A phenylalanine sat amid the leucines, methionines and isoleucines of the target site, a largely helical surface with arginines at its edges. The target was a winged helix-turn-helix transcriptional regulator from Rhizobium.

Target sequence: MQRAAAAQSDFLGIMANRHRLHILFLLLESEHSVRDLMRELNETPVGVSRHLTILRDNNIVRSRRCGKNVRYSLTCPNTVQMVKAIAEICCQRDKEVEEE

The starting design was a three-helix minibinder of 79 residues: SIAKRLAKANEEDIERFARVAKKIALKWYREAVKEIKDPEEAKKLKKKTEKRFAKLIETFIDLREQLKKKAKKKKKKNQ

The two are predicted to dock like this:
Amino acid sequence: MQRAAAAQSDFLGIMANRHRLHILFLLLESEHSVRDLMRELNETPVGVSRHLTILRDNNIVRSRRCGKNVRYSLTCPNTVQMVKAIAEICCQRDKEVEEE
Amino acid sequence: SIAKRLAKANEEDIERFARVAKKIALKWYREAVKEIKDPEEAKKLKKKTEKRFAKLIETFIDLREQLKKKAKKKKKKNQ
């Protein structure tokens, strides 16, 4: 078992990568396959798989077999908390702008 | 979509993101530091957390810029 302090700092470092942060926002909206993520990130299968492996090894995402495809989803509550809080601020601002 | 909203984030949104994310990161640090008895290890963890948080904010700004550029290119391609 890792110390809680080291684990929390590791999550911040893992999230501090442009491709991984993008993946986390996409997975917040829904499950995605590797093909979906390749298209959204405009990346190769190898590039996407490398980031997904990092995320899965750190228990941030999980995979589920769906027919011939593998789909990924968020599983770490702390990561969901951070990503969701950031995303909701954007949504709230749009509503506040309508007060003209 | 989240990508579209992120591309529209302005400076005020980024500052708000930083404040909220900082509160969450500090909460995580405070919980983690409870198990650390050595003051030097606690100071090292604080510095590491602050550095990684700053990198996260930089990463978010970089992602926003990239998504903004992608949205602009997509409009030109669709004409």

All structures and effects on binding were computed, and none was measured. Each step changed binder residues in the baseline, the best design up to that point.

Step 1 was K8E/L56A. L56, on helix 3, lay against target M15, A16 and L21, while K8, on helix 1, only grazed target R93. Predicted affinity was far lower. No reliable complex emerged, perhaps because alanine left a hydrophobic patch uncovered.

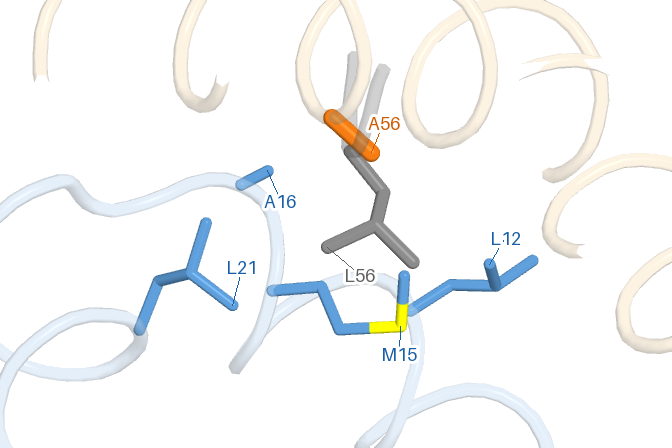
L56A beside target L12, M15, A16 and L21, with the old side chain gray, the new one orange and target residues blue. These views use one predicted model apiece and draw its polar contacts as dashes; the text counts only contacts that most of the models share.

Step 2 tried D13Y/L63W/K70W. D13, on helix 2, formed a salt bridge with target R93. On helix 3, L63 nestled among target R18, L21, H22 and F25, and K70 brushed target E40. Predicted binding was sharply reduced, and the binder's placement became uncertain. Losing the ion pair or crowding the leucine's site could each have contributed.

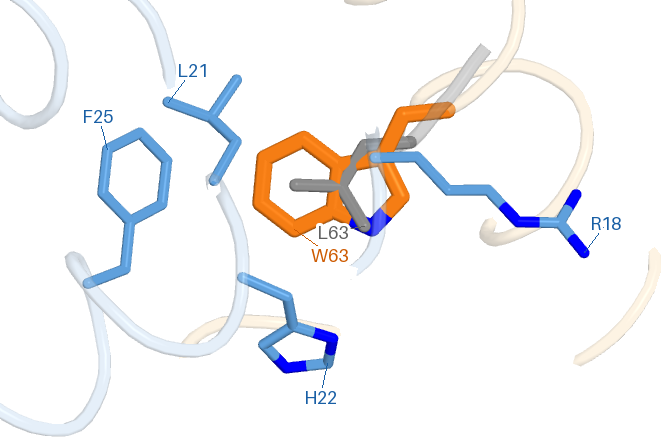
L63W with target R18, L21, H22 and F25.

In step 3, R5W/A21M replaced an arginine paired with target D94 and a helix 2 alanine touching target M82. The pair was predicted to weaken binding. W5 reached target C90 and C91, and M21 added target I86, but binder F60 lost I86 and I24 lost target Q81. The bulkier side chains may have displaced their neighbors.

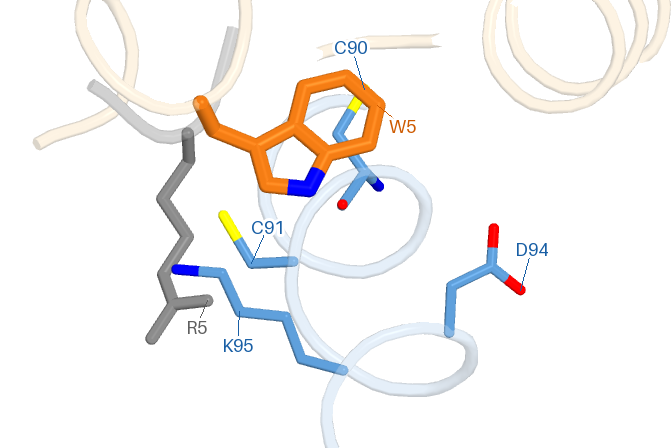
R5W with target C90, C91, D94 and K95.

Step 4, K48E/L56V, altered a helix 3 lysine that skimmed target S9 and the leucine over target M15, A16 and L21. Predicted affinity was lower. E48 found no stable partner, and V56 gained target L12 but gave up L21. Valine was possibly too short, and it also suits helices less well.

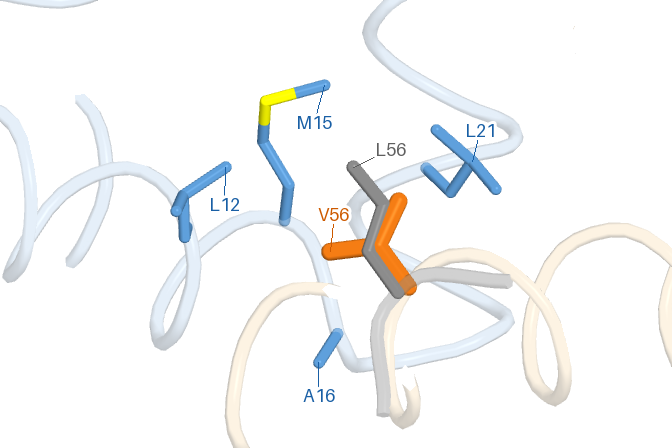
L56V with target L12, M15, A16 and L21.

Step 5 combined F17Y/L56M/L63H. F17, on helix 2, rested on target I86, and both leucines met target L21. These changes were predicted to weaken binding greatly. With no dependable model of the complex, one could only suspect that a hydroxyl and an imidazole were too polar for this surface.

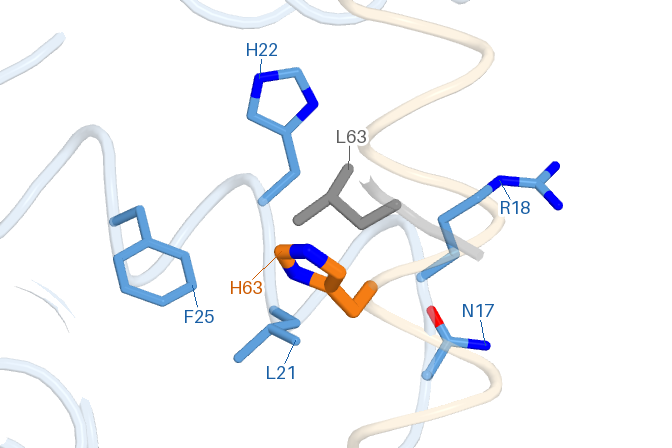
L63H, overlaid on the earlier design's pose, with target N17, R18, L21, H22 and F25.

Step 6 was D13R/T59I/L63N. D13 paired with target R93, T59 covered target A16, N17, R18 and L21, and L63 lay beside it, reaching target F25. Predicted affinity was much lower. No convincing arrangement was found. R13 would have faced a like charge, and N63 would have put an amide against nonpolar side chains.

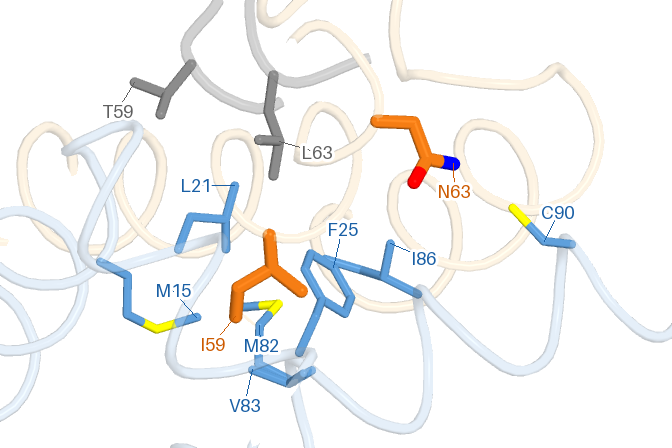
T59I and L63N, overlaid on the earlier design's pose, with target residues including M15, L21, F25 and I86.

Step 7, L56W/Q66I, changed the leucine on target M15, A16 and L21 and a helix 3 glutamine hydrogen-bonded to target R18. Predicted binding was reduced. W56 extended to target M82 and I86 but left A16, and binder T59 lost L21. I66 touched R18 without the hydrogen bond. The indole may have been too large to fit without shifting helix 3.

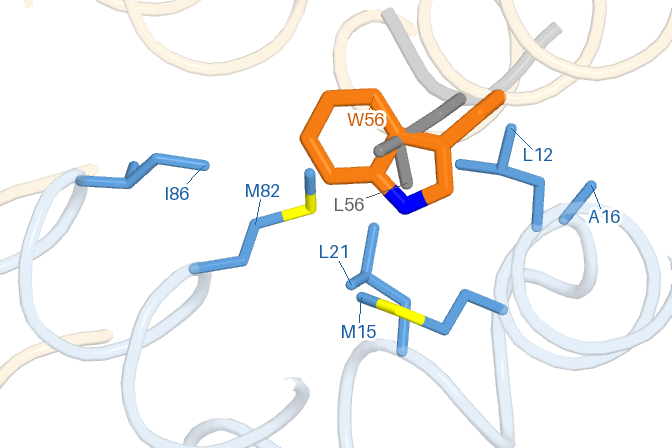
L56W with target L12, M15, A16, L21, M82 and I86.

Step 8 introduced R52D/K70R. R52, on helix 3, made a salt bridge to target D10, hydrogen-bonded to the target S9 backbone and touched target L12 and G13. K70 scarcely reached target E40. Predicted affinity was higher, and both changes entered the baseline. D52 kept L12 and G13, while R70 hydrogen-bonded to the E40 backbone. Binder K48 took over the bond to S9, and A25 settled on L12. These gains may have outweighed the lost ion pair, though neither change was tested alone.

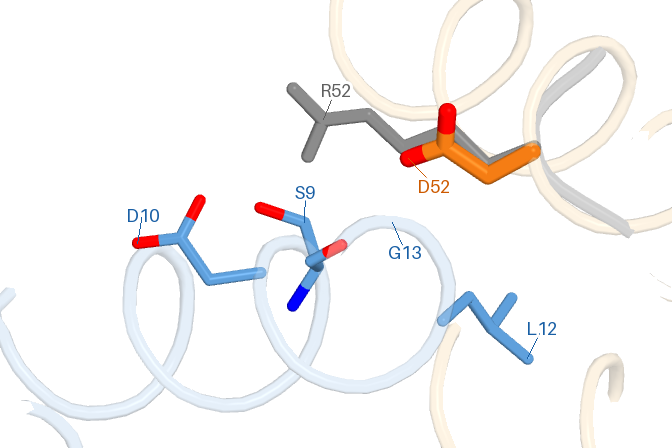
R52D with target S9, D10, L12 and G13.

Step 9, T59A/Q66I, addressed the threonine spanning target A16, N17, R18 and L21 and the glutamine bonded to R18. Predicted binding was essentially unchanged, so the baseline stayed. A59 retained only A16 and N17, and I66 still leaned on R18. Either the lost contacts mattered little or the changes offset each other.

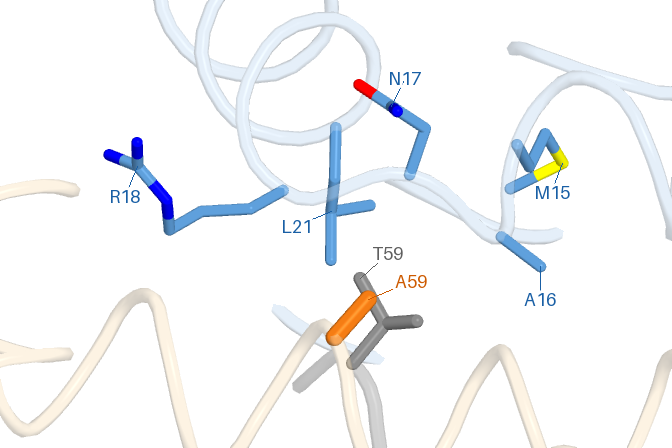
T59A with target M15, A16, N17, R18 and L21.

Step 10 was N10F/A32P. N10, in a binder loop, lightly touched target R93, and A32, on helix 2, met target A5. Predicted affinity was far lower, and the complex could not be modelled with confidence. Proline lacks a backbone amide hydrogen and may have disrupted the helix.

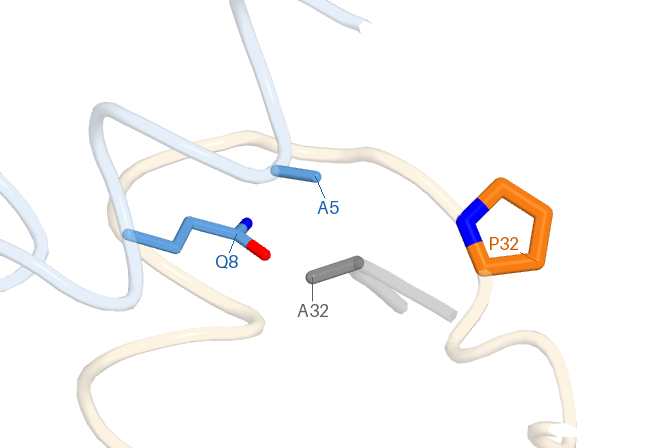
A32P, overlaid on the earlier design's pose, with target A5 and Q8.

In step 11, E35R/F53Y changed two marginal contacts: E35, on helix 2, near target Q2, A4 and A5, and F53, on helix 3, near target L12. The pair was predicted to weaken binding. R35 only grazed target M1, and Y53 had no lasting partner. Binder A21, I24 and A25 lost contacts, suggesting an indirect shift of helix 2.

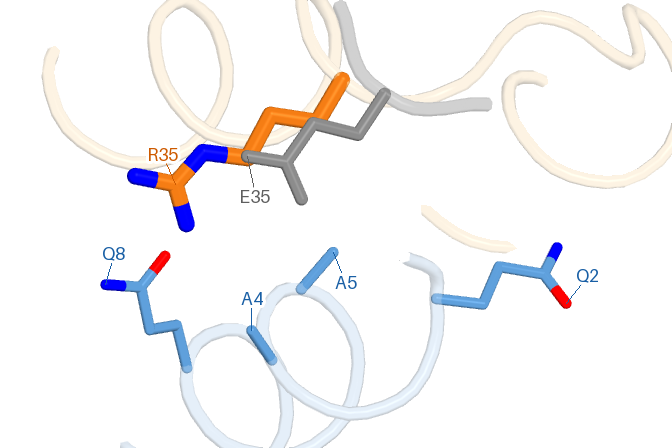
E35R with target Q2, A4, A5 and Q8.

Step 12 tried K8Y/I24M. In this baseline K8 formed a salt bridge with target D94, and I24, on helix 2, lay on target Q81 and M82. Predicted binding was reduced. Y8 made a backbone hydrogen bond with target R93, and M24 kept both partners. Binder A21 and A25 came away from target M82 and L12, so looser packing may have compounded the lost bridge.

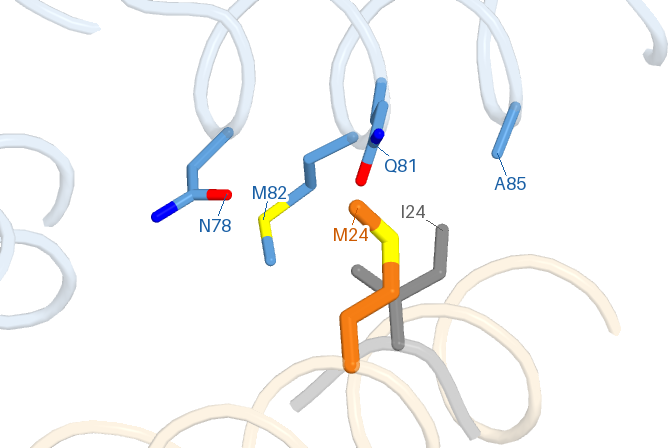
I24M with target N78, Q81, M82 and A85.

Step 13, K8F/A25P, replaced the lysine paired with target D94 and the helix 2 alanine against target L12. Predicted affinity was much lower. Neither new residue held a contact, and binder K48 lost its links to target S9 and D10. A proline within the helix plausibly distorted the binding face.

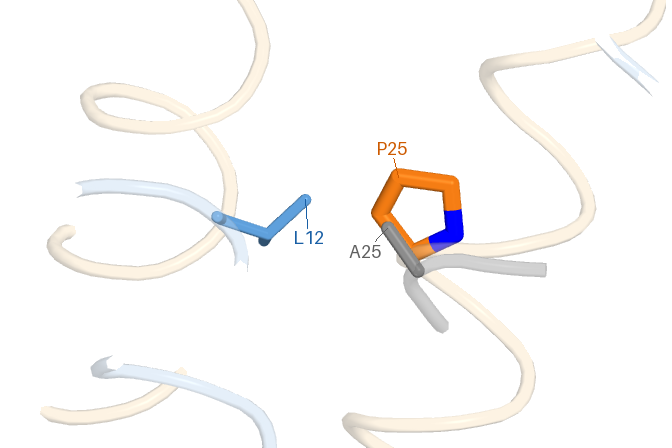
A25P with target L12.

Step 14 combined R5I/L56F/Q66I. R5 paired with target D94, L56 now touched target M15, A16, L21 and M82, and Q66 bonded to target R18. The set was predicted to strengthen binding and was carried forward. I5 met target C90, I66 stayed on R18, and F56 reached target L12, M15, L21, M82 and I86. A phenyl ring may have filled this hollow better than smaller side chains without tryptophan's bulk, although I5 could share the credit.

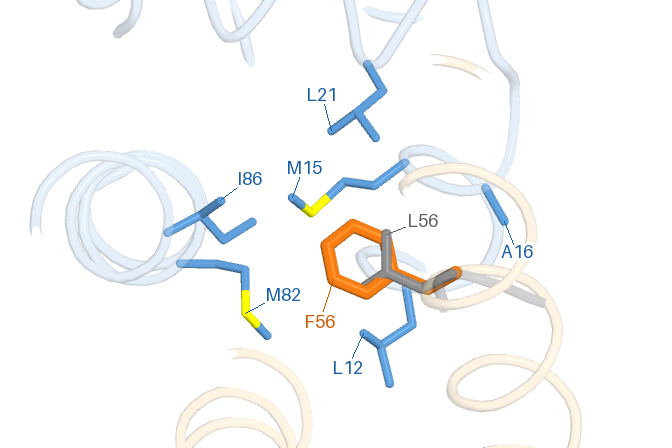
L56F with target L12, M15, A16, L21, M82 and I86.

Step 15 made E12K/A32K, both on helix 2. E12 had no regular target partner, and A32 touched target A5. Predicted binding was improved, and both changes joined the baseline. Neither lysine held a target contact. Elsewhere, binder I5 gained target A87 and D13 gained target I89, while other contacts were lost and D52 approached the like-charged target D10. The contacts did not explain the gain.

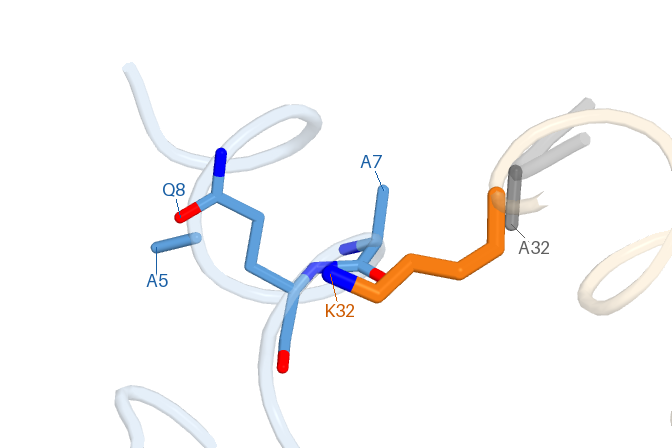
A32K with target A5, A7 and Q8.

Step 16 was D13A/K55D. D13 lay against target I89 and C90 while bridging to target R93, and K55, on helix 3, covered target A16. Predicted affinity was far lower. A13 and D55 only brushed I89 and A16, respectively. A new salt bridge from binder R70 to target E40 apparently could not compensate. Like the earlier replacements of D13, this suggested that its pairing with R93 mattered.

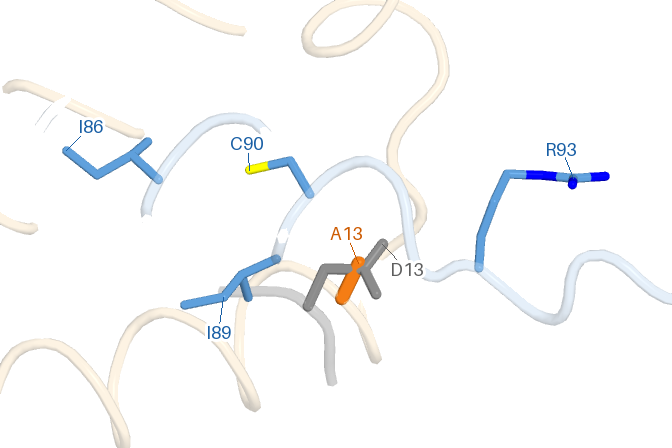
D13A with target I86, I89, C90 and R93.

Step 17, A3Y/V20L, changed a helix 1 alanine without a target partner and a helix 2 valine on target A85. Predicted binding stayed about the same, and neither change was kept. Y3 hydrogen-bonded to target H22 and E40, and L20 remained on A85. Exposed hydrogen bonds compete with water, which might explain the lack of benefit.

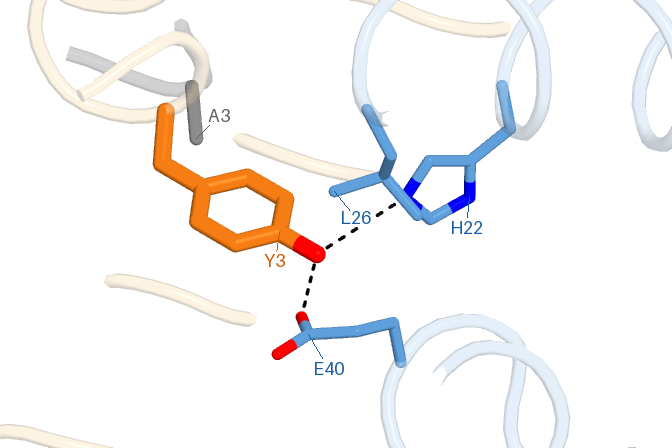
A3Y with target H22, L26 and E40.

Step 18 was A25G/F56Y/F60Y. A25 touched target L12, F56 sat among target L12, M15, L21 and M82, and F60, on helix 3, lay against target L21, F25 and I86. Predicted binding was greatly reduced. No trustworthy complex resulted. Burying hydroxyls in a nonpolar patch was a likely cost, and glycine could have loosened helix 2.

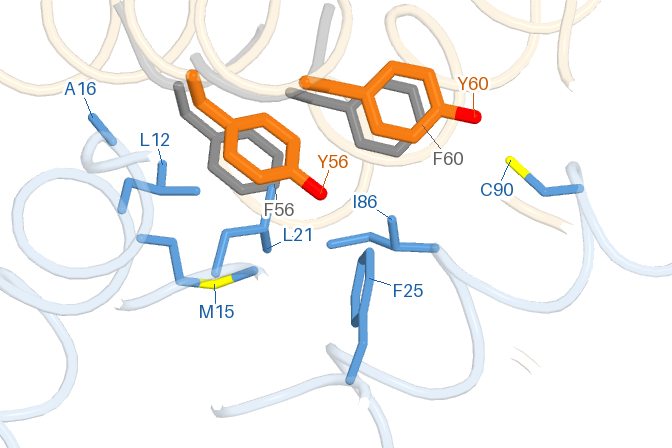
F56Y and F60Y with target L12, M15, A16, L21, F25, I86 and C90.

The best design came from step 15 and carried R5I/E12K/A32K/R52D/L56F/Q66I/K70R. Its interface was modelled with confidence, and its predicted affinity was far higher than the starting design's.

Final sequence: SIAKILAKANEKDIERFARVAKKIALKWYREKVKEIKDPEEAKKLKKKTEKDFAKFIETFIDLREILKKRAKKKKKKNQ

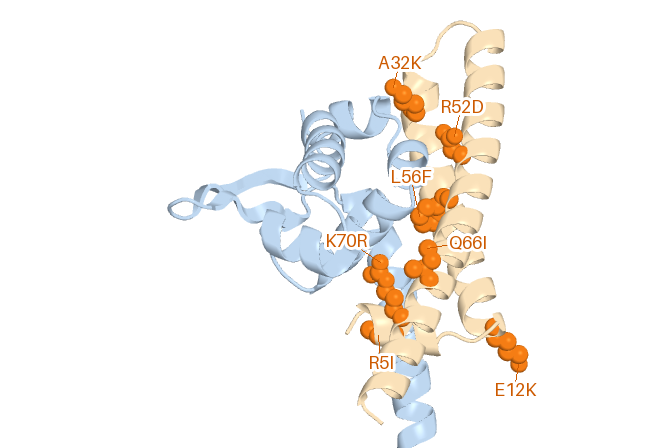
The final complex, with the target pale blue, the binder pale orange and side chains that differ from the start as orange spheres.

Because changes always came in groups, the preferences at single positions remained inferences. The predictions favored nonpolar coverage of target L12, M15, L21, F25, M82 and I86, supplied by phenylalanines at binder positions 17, 56 and 60 and leucine at 63. Alanines at binder positions 21 and 25 and isoleucine at 24 completed that face. At the edges, they favored binder aspartate 13 opposite target R93, isoleucine 5 near target C90, and arginine 70 reaching the target E40 backbone. The original polar bonds from binder positions 5, 52 and 66 appeared dispensable.

The predictions argued against smaller side chains or tryptophan at binder position 56, polar groups in the hydrophobic center, any tested replacement of binder D13 or L63, and proline in helix 2.